The target was the DUF1934 domain-containing protein from Fructilactobacillus lindneri.

Target sequence: MALKLNHKITGLRRQEMDKKKRGQKISVVIDTQITQEQQSEKHHFAETGQLINIKENWYIRFVEHSETGEVPVTFRVDDSHEVRLTRKAESQLNLLFKQDEKTDNYYVTPYGTMNITVFASKVDAMIDVKNTSGQIEVSYQIITDGETVGNYQIKLHFNA

Starting binder: NRLRRIFEKIVRRLGVDKGLITEEEADEMMEYVDEELKKLSDEEKEEFMEKAKRKAGAIILKRELRVSGIA

Predicted structure:
């Protein structure tokens, strides 16, 4: 009786710990729009990934599949609804989006690290924990050396 | 020369390997770079290298963002 009860309680705790460490499985749909030098492109991605909570931060992780390989991508949403994007290809991109603010970020390439400035005109994030669903929308501009590189929009939706 | 070697890596890996320019165009660019580098002092070469790294980084970033759109 006591041994079976202890085993059941221990098993439940391990399942909960495993979900926290690995996160909850989600389907992620991402739509992007890129405008560079007055030319626009759109992309659509559908991936599986994980929703992970660590303290006040929520992480949406997936792997972007492209002709050049698999690229880990992470979106972090904090309790101030600021969004951080990390994309780890051969180059490493780490962008912080703050509504109506410029941020200084870095871009790491095999040839060196450069500072890039991001101005986000829209940063919207909503996570429905109960239903394991949500969305992120960011509209931003990237600036280097005082010149606009381009204007970008990301719309991400996820669900269980 | 270290600066020249860095420039050539940029031109060939970012341009030729990515299909943005031909090998012949890369060779012509390197000849121009060689002539311009001869005109610079050591201090001017360092400033030129920093500017060139930022420009190359912007080109790589533009291409990555256009292909992926995620970031």
């Amino acid at each position: 009786m006591a041994l079976k009860l202890n085993h059941k309680i221990t098993g439940l705790r391990r399942q909960e710990m495993d979900k926290k460490k690995r996160g909850q499985k989600i389907s992620v749909v991402i739509d992007t729009q890129i405008t560079q030098e007055q030319q626009s492109e759109k992309h659509h991605f559908a991936e599986t990934g994980q929703l992970i909570n660590i303290k006040e931060n929520w992480y949406i992780r997936f792997v972007e599949h492209s002709e050049t390989g698999e690229v880990p991508v992470t979106f972090r949403v904090d309790d101030s609804h600021e969004v951080r994007l990390t994309r780890k290809a051969e180059s490493q991109l780490n962008l912080l989006f703050k509504q109506d603010e410029k941020t200084d970020n870095y871009y790491v390439t095999p040839y060196g690290t450069m500072n890039i400035t991001v101005f986000a005109s829209k940063v919207d994030a909503m996570i429905d924990v109960k239903n394991t669903s949500g969305q992120i929308e960011v509209s931003y501009q990237i600036i280097t050396d005082g010149e606009t590189v381009g204007n970008y929009q990301i719309k991400l939706h996820f669900n269980a | 020369n270290r600066l020249r070697r860095i420039f050539e890596k940029i031109v060939r890996r970012l341009g030729v390997d990515k299909g943005l320019i031909t090998e012949e165009e890369a060779d012509e660019m390197m000849e121009y770079v060689d002539e311009e580098l001869k005109k610079l002092s050591d201090e001017e070469k360092e400033e030129f290298m920093e500017k060139a790294k930022r420009k190359a980084g912007a080109i790589i970033l533009k291409r990555e963002l256009r292909v992926s759109g995620i970031a």

All structures and effects on binding described here came from computation rather than experiment.

## Round 1: G57->P

G57->P, in the binder's third helix, was predicted to impair binding. The glycine had only grazed target Y107 and M114, and the variant could not be placed reliably. Proline probably disrupted the helix, so the starting binder remained the best design so far.

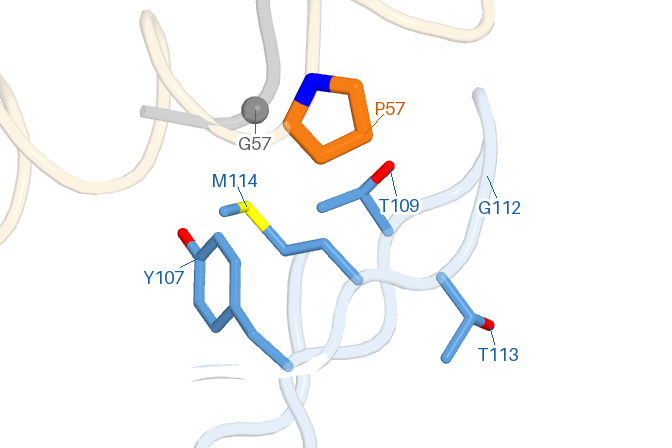
G57->P near target Y107 and M114, with the old side chain gray, the new one orange and target residues blue. These views use one predicted model apiece and draw its polar contacts as dashes; only those that persist from model to model count as bonds in the text.

## Round 2: A71->L

A71->L, at the binder's C-terminus, left predicted binding about the same. Leucine packed against target L85, R87 and L93, which alanine had only brushed. Binder I70 lost contact with target V73 and F75, however, perhaps offsetting the gain. The edit was not kept.

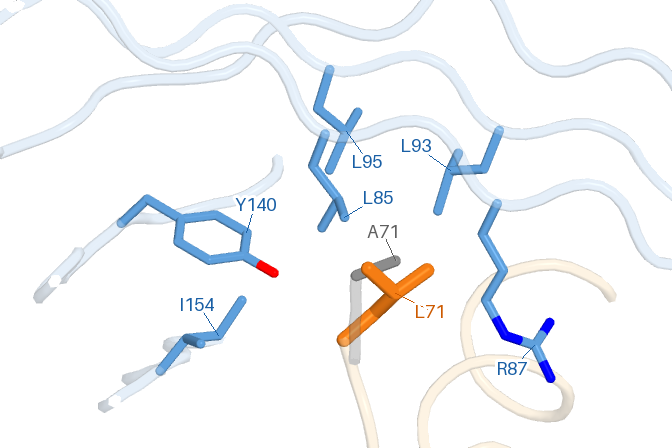
A71->L with target L85, R87 and L93.

## Round 3: L61->P

With L61->P the binder was less likely to bind, by the model. Leucine had rested on target L93, Y107 and I116, whereas the variant had no dependable pose. Proline presumably both reduced that hydrophobic packing and distorted the third helix. Leucine stayed.

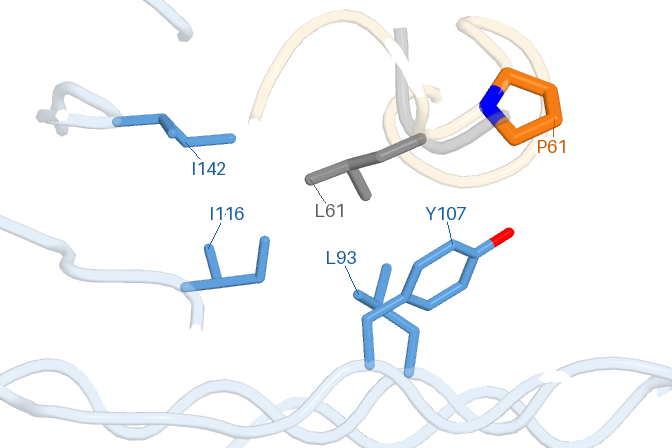
L61->P with target L93, Y107 and I116.

## Round 4: R13->F

R13->F, in the binder's first helix, was computed to be unfavorable and was dropped. Arginine had made only glancing contact with target Y111, which did little to explain why the variant's placement became uncertain.

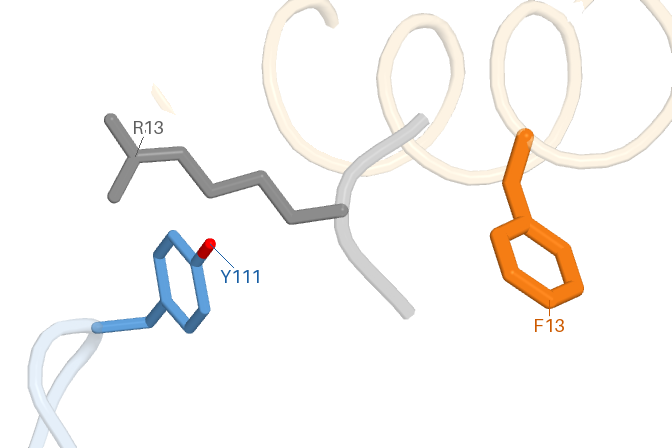
R13->F near target Y111, with the variant laid onto the earlier design's pose.

## Round 5: K9->R, R13->L, L61->I, A71->E

Together, K9->R, R13->L, L61->I and A71->E were predicted to impair binding and were discarded. Binder K9 and R13 had faced target Y111, L61 had packed on the target's L93 patch, and A71 had lain near target L85. No reliable complex emerged, and no single edit could be blamed.

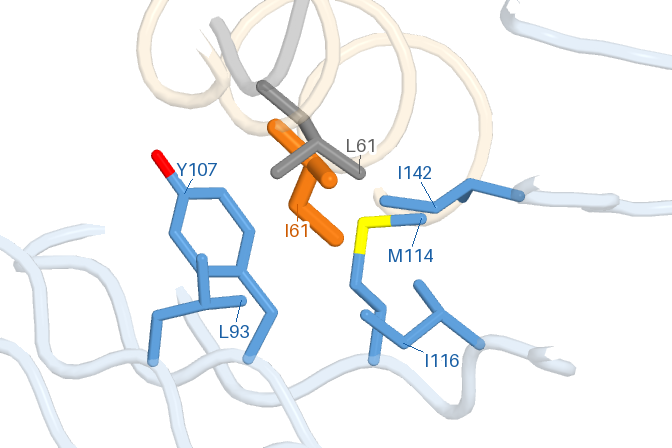
L61->I with target L93, Y107 and I116, with the variant laid onto the earlier design's pose.

## Round 6: I70->L

Predicted binding hardly moved with I70->L, in the binder's C-terminal loop. Leucine retained packing on target F45 and F62, and traded I30, V73 and F75 for T32 and E64. This aromatic pocket apparently accepted either isomer, and isoleucine stayed.

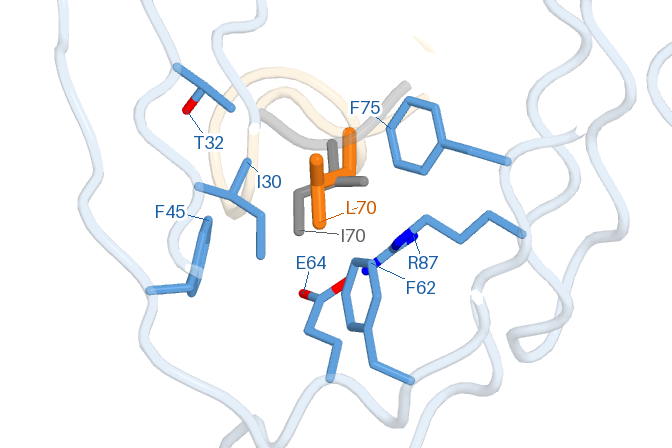
I70->L with target T32, F45, F62 and E64.

## Round 7: L65->W

The model rated the binder less likely to bind after L65->W, which was rejected. Leucine had packed from the third helix onto target Y152. The tryptophan variant found no convincing pose, suggesting that its rings were too bulky for this spot.

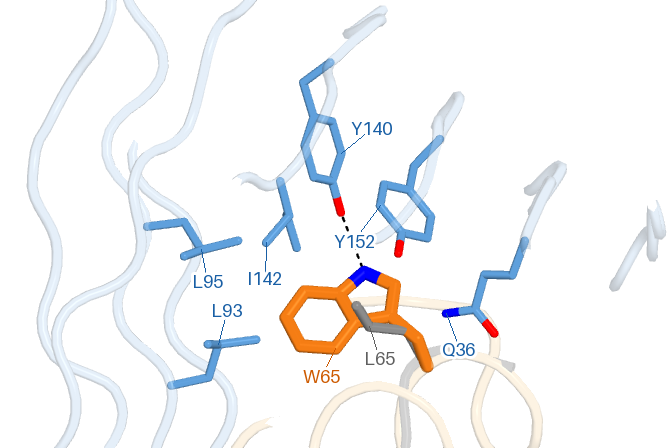
L65->W with target Q36, Y140 and Y152.

## Round 8: I70->V

I70->V was computed to be unfavorable and was not kept. Isoleucine had reached target I30, F45, F62, V73 and F75, while the valine variant could not be positioned with confidence. Since leucine had been tolerated, valine, a carbon smaller, probably underfilled the pocket.

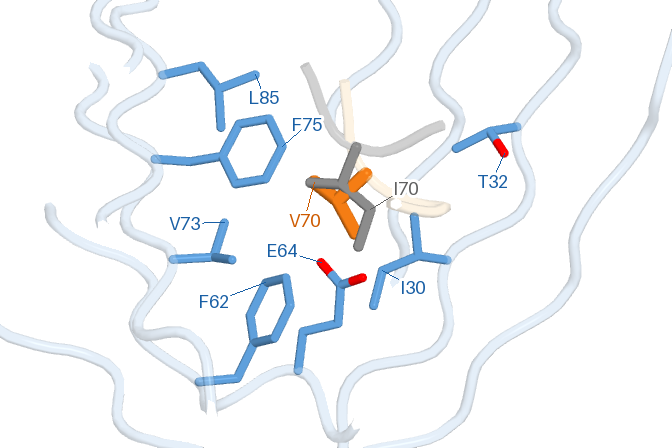
I70->V with target I30, F62, V73 and F75.

## Round 9: A71->M

A71->M was predicted to impair binding, so alanine stayed. Its light contacts around target L85, L93 and Y140 gave way to an uncertain pose. The contacts did not reveal why methionine fared worse than the similarly sized leucine.

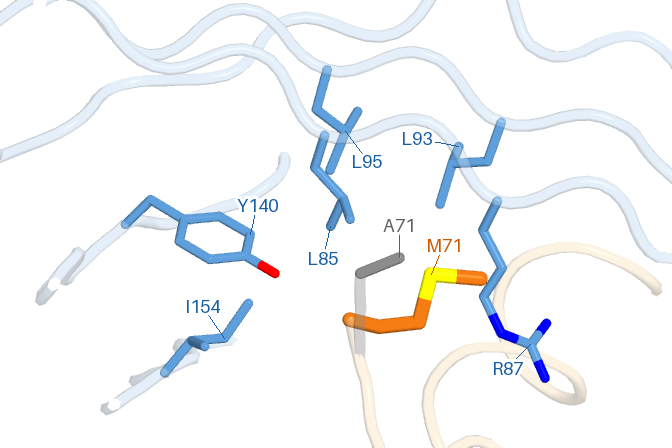
A71->M with target L85, L93 and Y140.

## Round 10: R13->M

R13->M was computed to be neutral and was not adopted. Methionine skimmed target Y111 just as arginine had, suggesting that a positive charge was dispensable at this first-helix position.

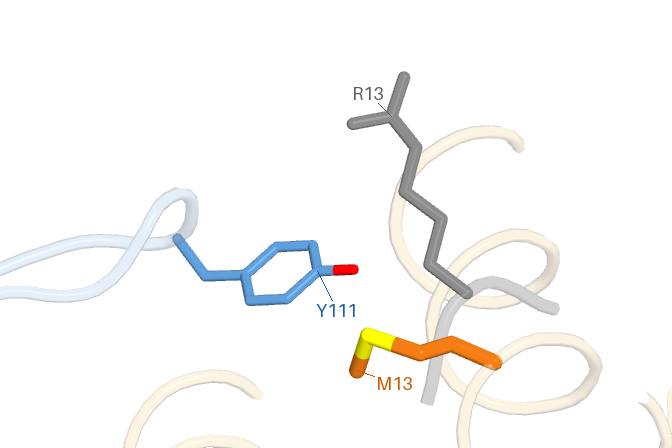
R13->M beside target Y111.

## Round 11: S68->W

S68->W, at the end of the third helix, made binding less likely by the model and was set aside. Serine had hydrogen-bonded to target E64 and R87. The variant had no trustworthy pose, plausibly because tryptophan crowded this polar site and could not reproduce those bonds.

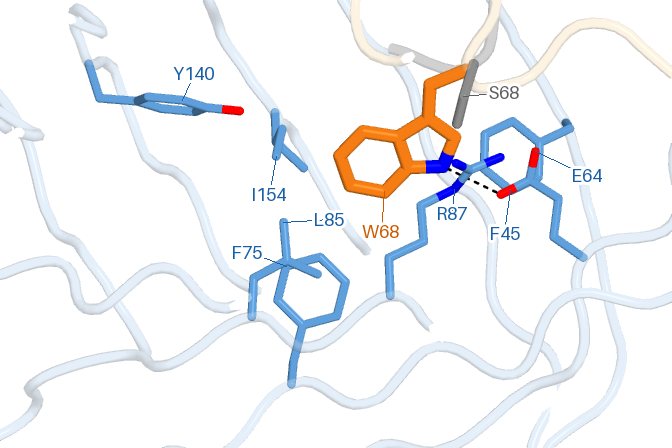
S68->W with target F45, E64 and R87.

## Round 12: R13->F, E64->Q, R66->K, S68->R

The combination of R13->F, E64->Q, R66->K and S68->R was computed to be unfavorable and was dropped. Binder E64 had formed a salt bridge with target R87, binder R66 had hydrogen-bonded to target Q36, and S68 had bonded to target E64 and R87. Removing an acid and adding a base near R87 may have contributed to the unreliable pose, but R13->F had already been unfavorable alone.

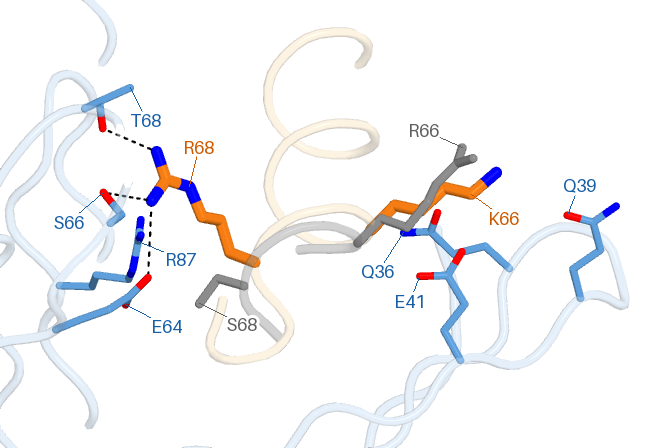
S68->R and R66->K with target Q36, E41, E64 and R87.

## Round 13: L61->N, G69->I, I70->L, A71->Y

L61->N, G69->I, I70->L and A71->Y were jointly predicted to impair binding, and none was kept. The model could not settle on a complex. Asparagine put a polar group where leucine had met target L93, Y107 and I116, and the added bulk at binder 69 and 71 may have crowded the loop near target T32 and L85. These effects could not be separated.

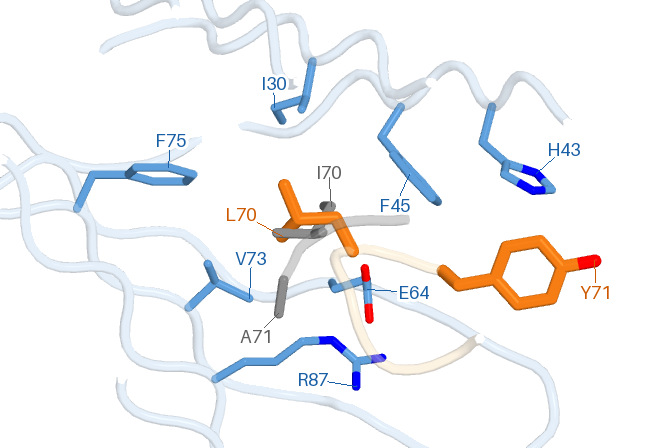
I70->L and A71->Y with target F45, F75 and R87.

## Round 14: K9->A, L61->I, S68->E, A71->E

K9->A, L61->I, S68->E and A71->E together left the binder about as likely to bind, by the model, although its pose shifted. Binder A9 still packed on target Y111, and I61 kept leucine's partners. Binder E68 formed a salt bridge with target R87 but sat close to the like-charged target E64, while E71 only brushed target H44. Gains and losses may have cancelled, and the starting binder was still the best design so far.

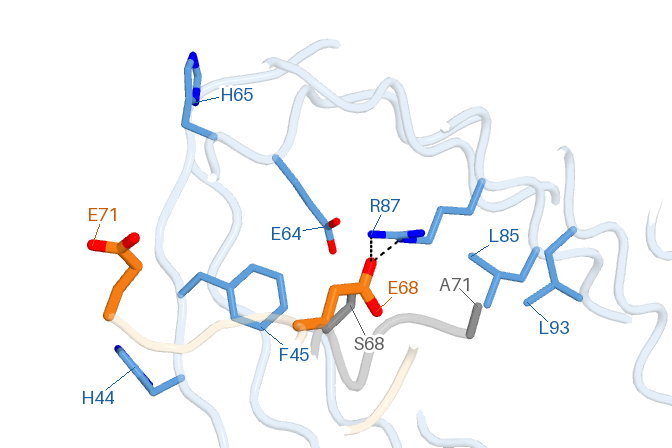
S68->E and A71->E with target H44, E64 and R87.

## Round 15: L65->I

L65->I was predicted to improve binding greatly and gave the new best design so far. Leucine had packed on target Y152, and isoleucine added target I34. Branching nearer the backbone probably fitted these strands better than leucine or bulky tryptophan did. Elsewhere, binder L14 and L61 gained packing on target T109 and M114 respectively, and the G69 backbone hydrogen-bonded to target T32, although binder R66 and I70 lost some contacts.

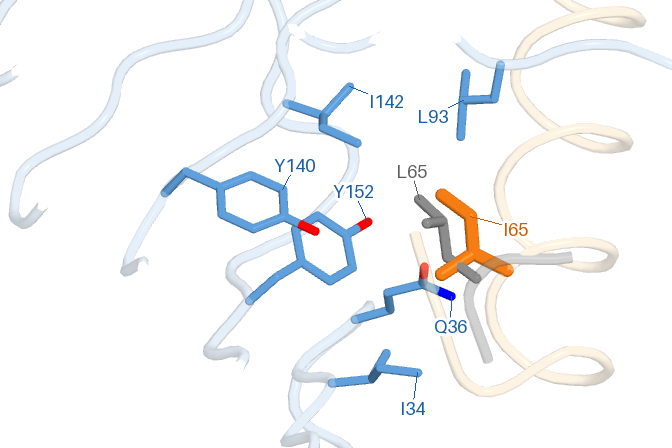
L65->I with target I34 and Y152.

## Round 16: E8->Q

Made on the I65 design, E8->Q was computed to be unfavorable and was rejected. Neither residue at this first-helix position touched the target consistently, so the contacts offered no explanation.

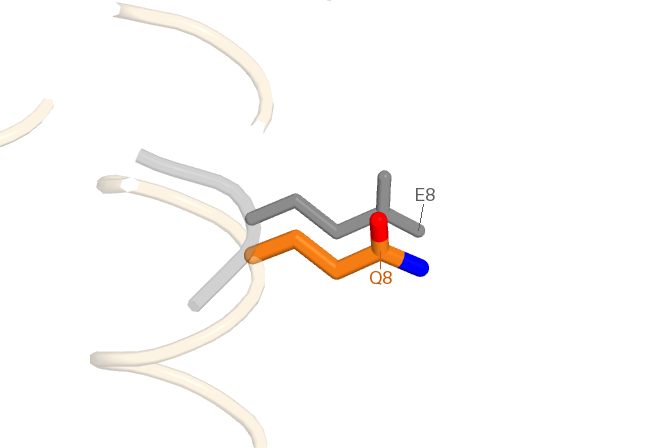
E8->Q, with no target residue close enough to be drawn.

## Round 17: K62->N

K62->N made the binder more likely to bind, by the model, and joined I65 in the best design so far. This third-helix lysine had packed on target Q36 and V149, bonded to Q36 through a backbone hydrogen bond and formed a salt bridge with E37. Asparagine gave up the bridge, kept V149 and hydrogen-bonded to Q36 and Y152. A shorter side chain may have sat more comfortably here. Binder I10 and L14 also gained packing on target M114 and Y107 respectively, while binder R54 lost its salt bridge to target D145.

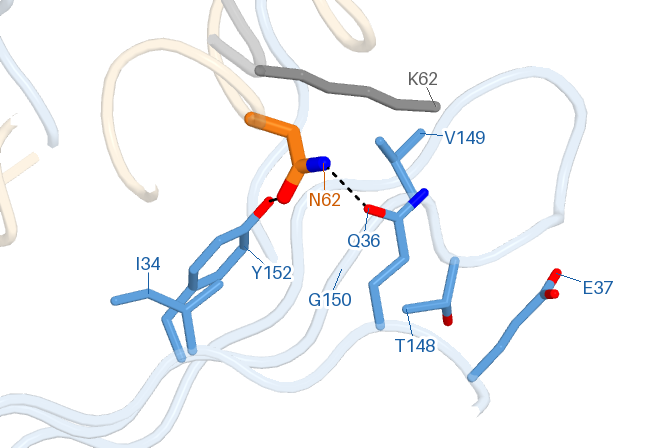
K62->N with target Q36, E37, V149 and Y152.

## Round 18: E8->Q

On the design carrying N62 and I65, E8->Q was again predicted to impair binding and was left out. Position 8 still had no lasting target contact, and binder R66 even gained a hydrogen bond to target Q36. Glutamate might have stabilized the binder's own helix, but the contacts did not show that.

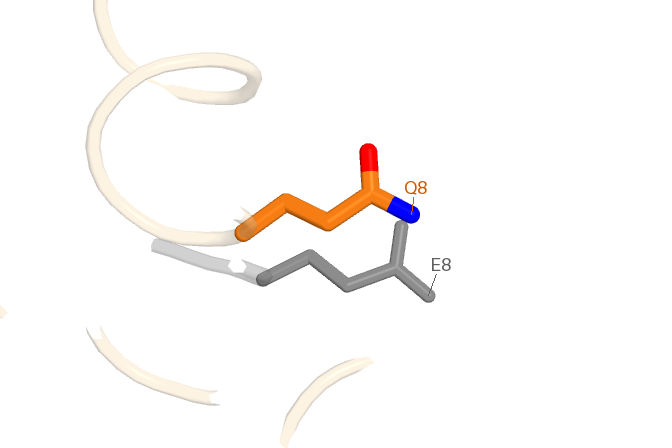
E8->Q, with no target residue near enough to show.

## Round 19: R5->K, R13->H, G57->L, N62->A

R5->K, R13->H, G57->L and N62->A were together predicted to improve binding, and all were carried forward. Binder H13 kept arginine's packing on target Y111 and added a hydrogen bond to target E90. L57 packed on target M114, which glycine had scarcely reached, and leucine also generally suits a helix better. A62 retained only a backbone hydrogen bond to target Q36, and position 5 stayed off the interface. Binder A58 gained packing on M114, and R54 recovered its salt bridge to target D145. No edit was isolated, so the credit belonged to the set.

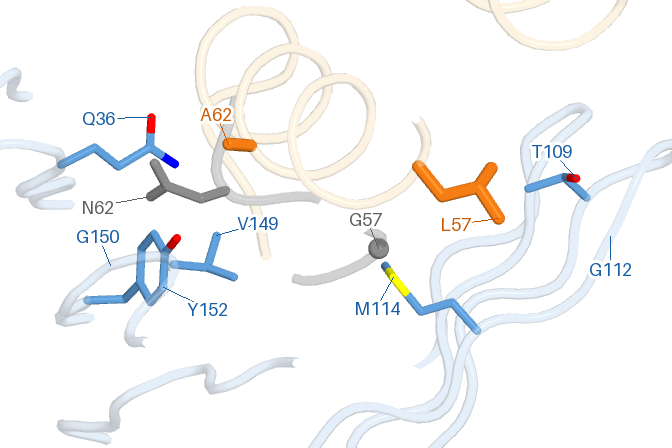
N62->A and G57->L with target Q36, M114 and V149.

## What the predictions favored

The best design overall carried R5->K, R13->H, G57->L, K62->A and L65->I. It had a confidently modelled interface and was predicted to bind far better than the start.

Final binder: NRLRKIFEKIVRHLGVDKGLITEEEADEMMEYVDEELKKLSDEEKEEFMEKAKRKALAIILAREIRVSGIA

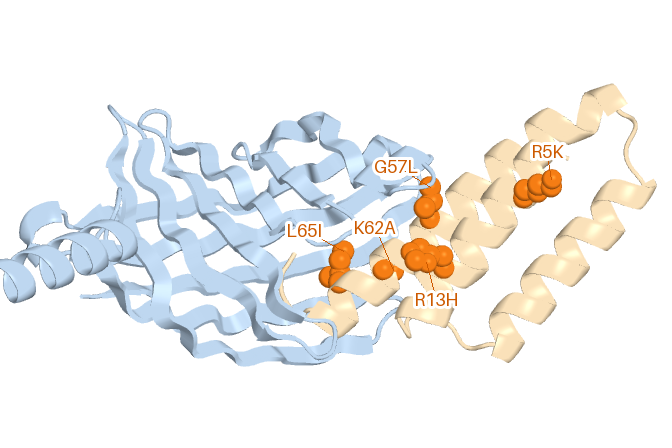
The final complex, with the target pale blue, the binder pale orange and side chains that differ from the start as orange spheres.

The predictions favored aliphatic side chains from the third helix and the following loop against the target's strands. The clearest preference was isoleucine at binder 65, on target I34 and Y152. Leucine at 61 covered target L93, Y107, M114 and I116, with L57 and A58 also on M114. Position 70 took isoleucine or leucine against target F45 and F62.

Polar contacts surrounded this core. Binder E64 and S68 held target R87, binder R66 paired with target E41, and binder R54 paired with target D145. Short residues served at 62, beside target Q36. From the first helix, K9, I10, H13 and L14 packed on target Y111, while H13 and K18 reached target E90.

The predictions argued against proline at binder 57 or 61, tryptophan at 65 or 68 and valine at 70. They also disfavored methionine at 71, phenylalanine at 13 and glutamine at 8, for reasons the contacts left open.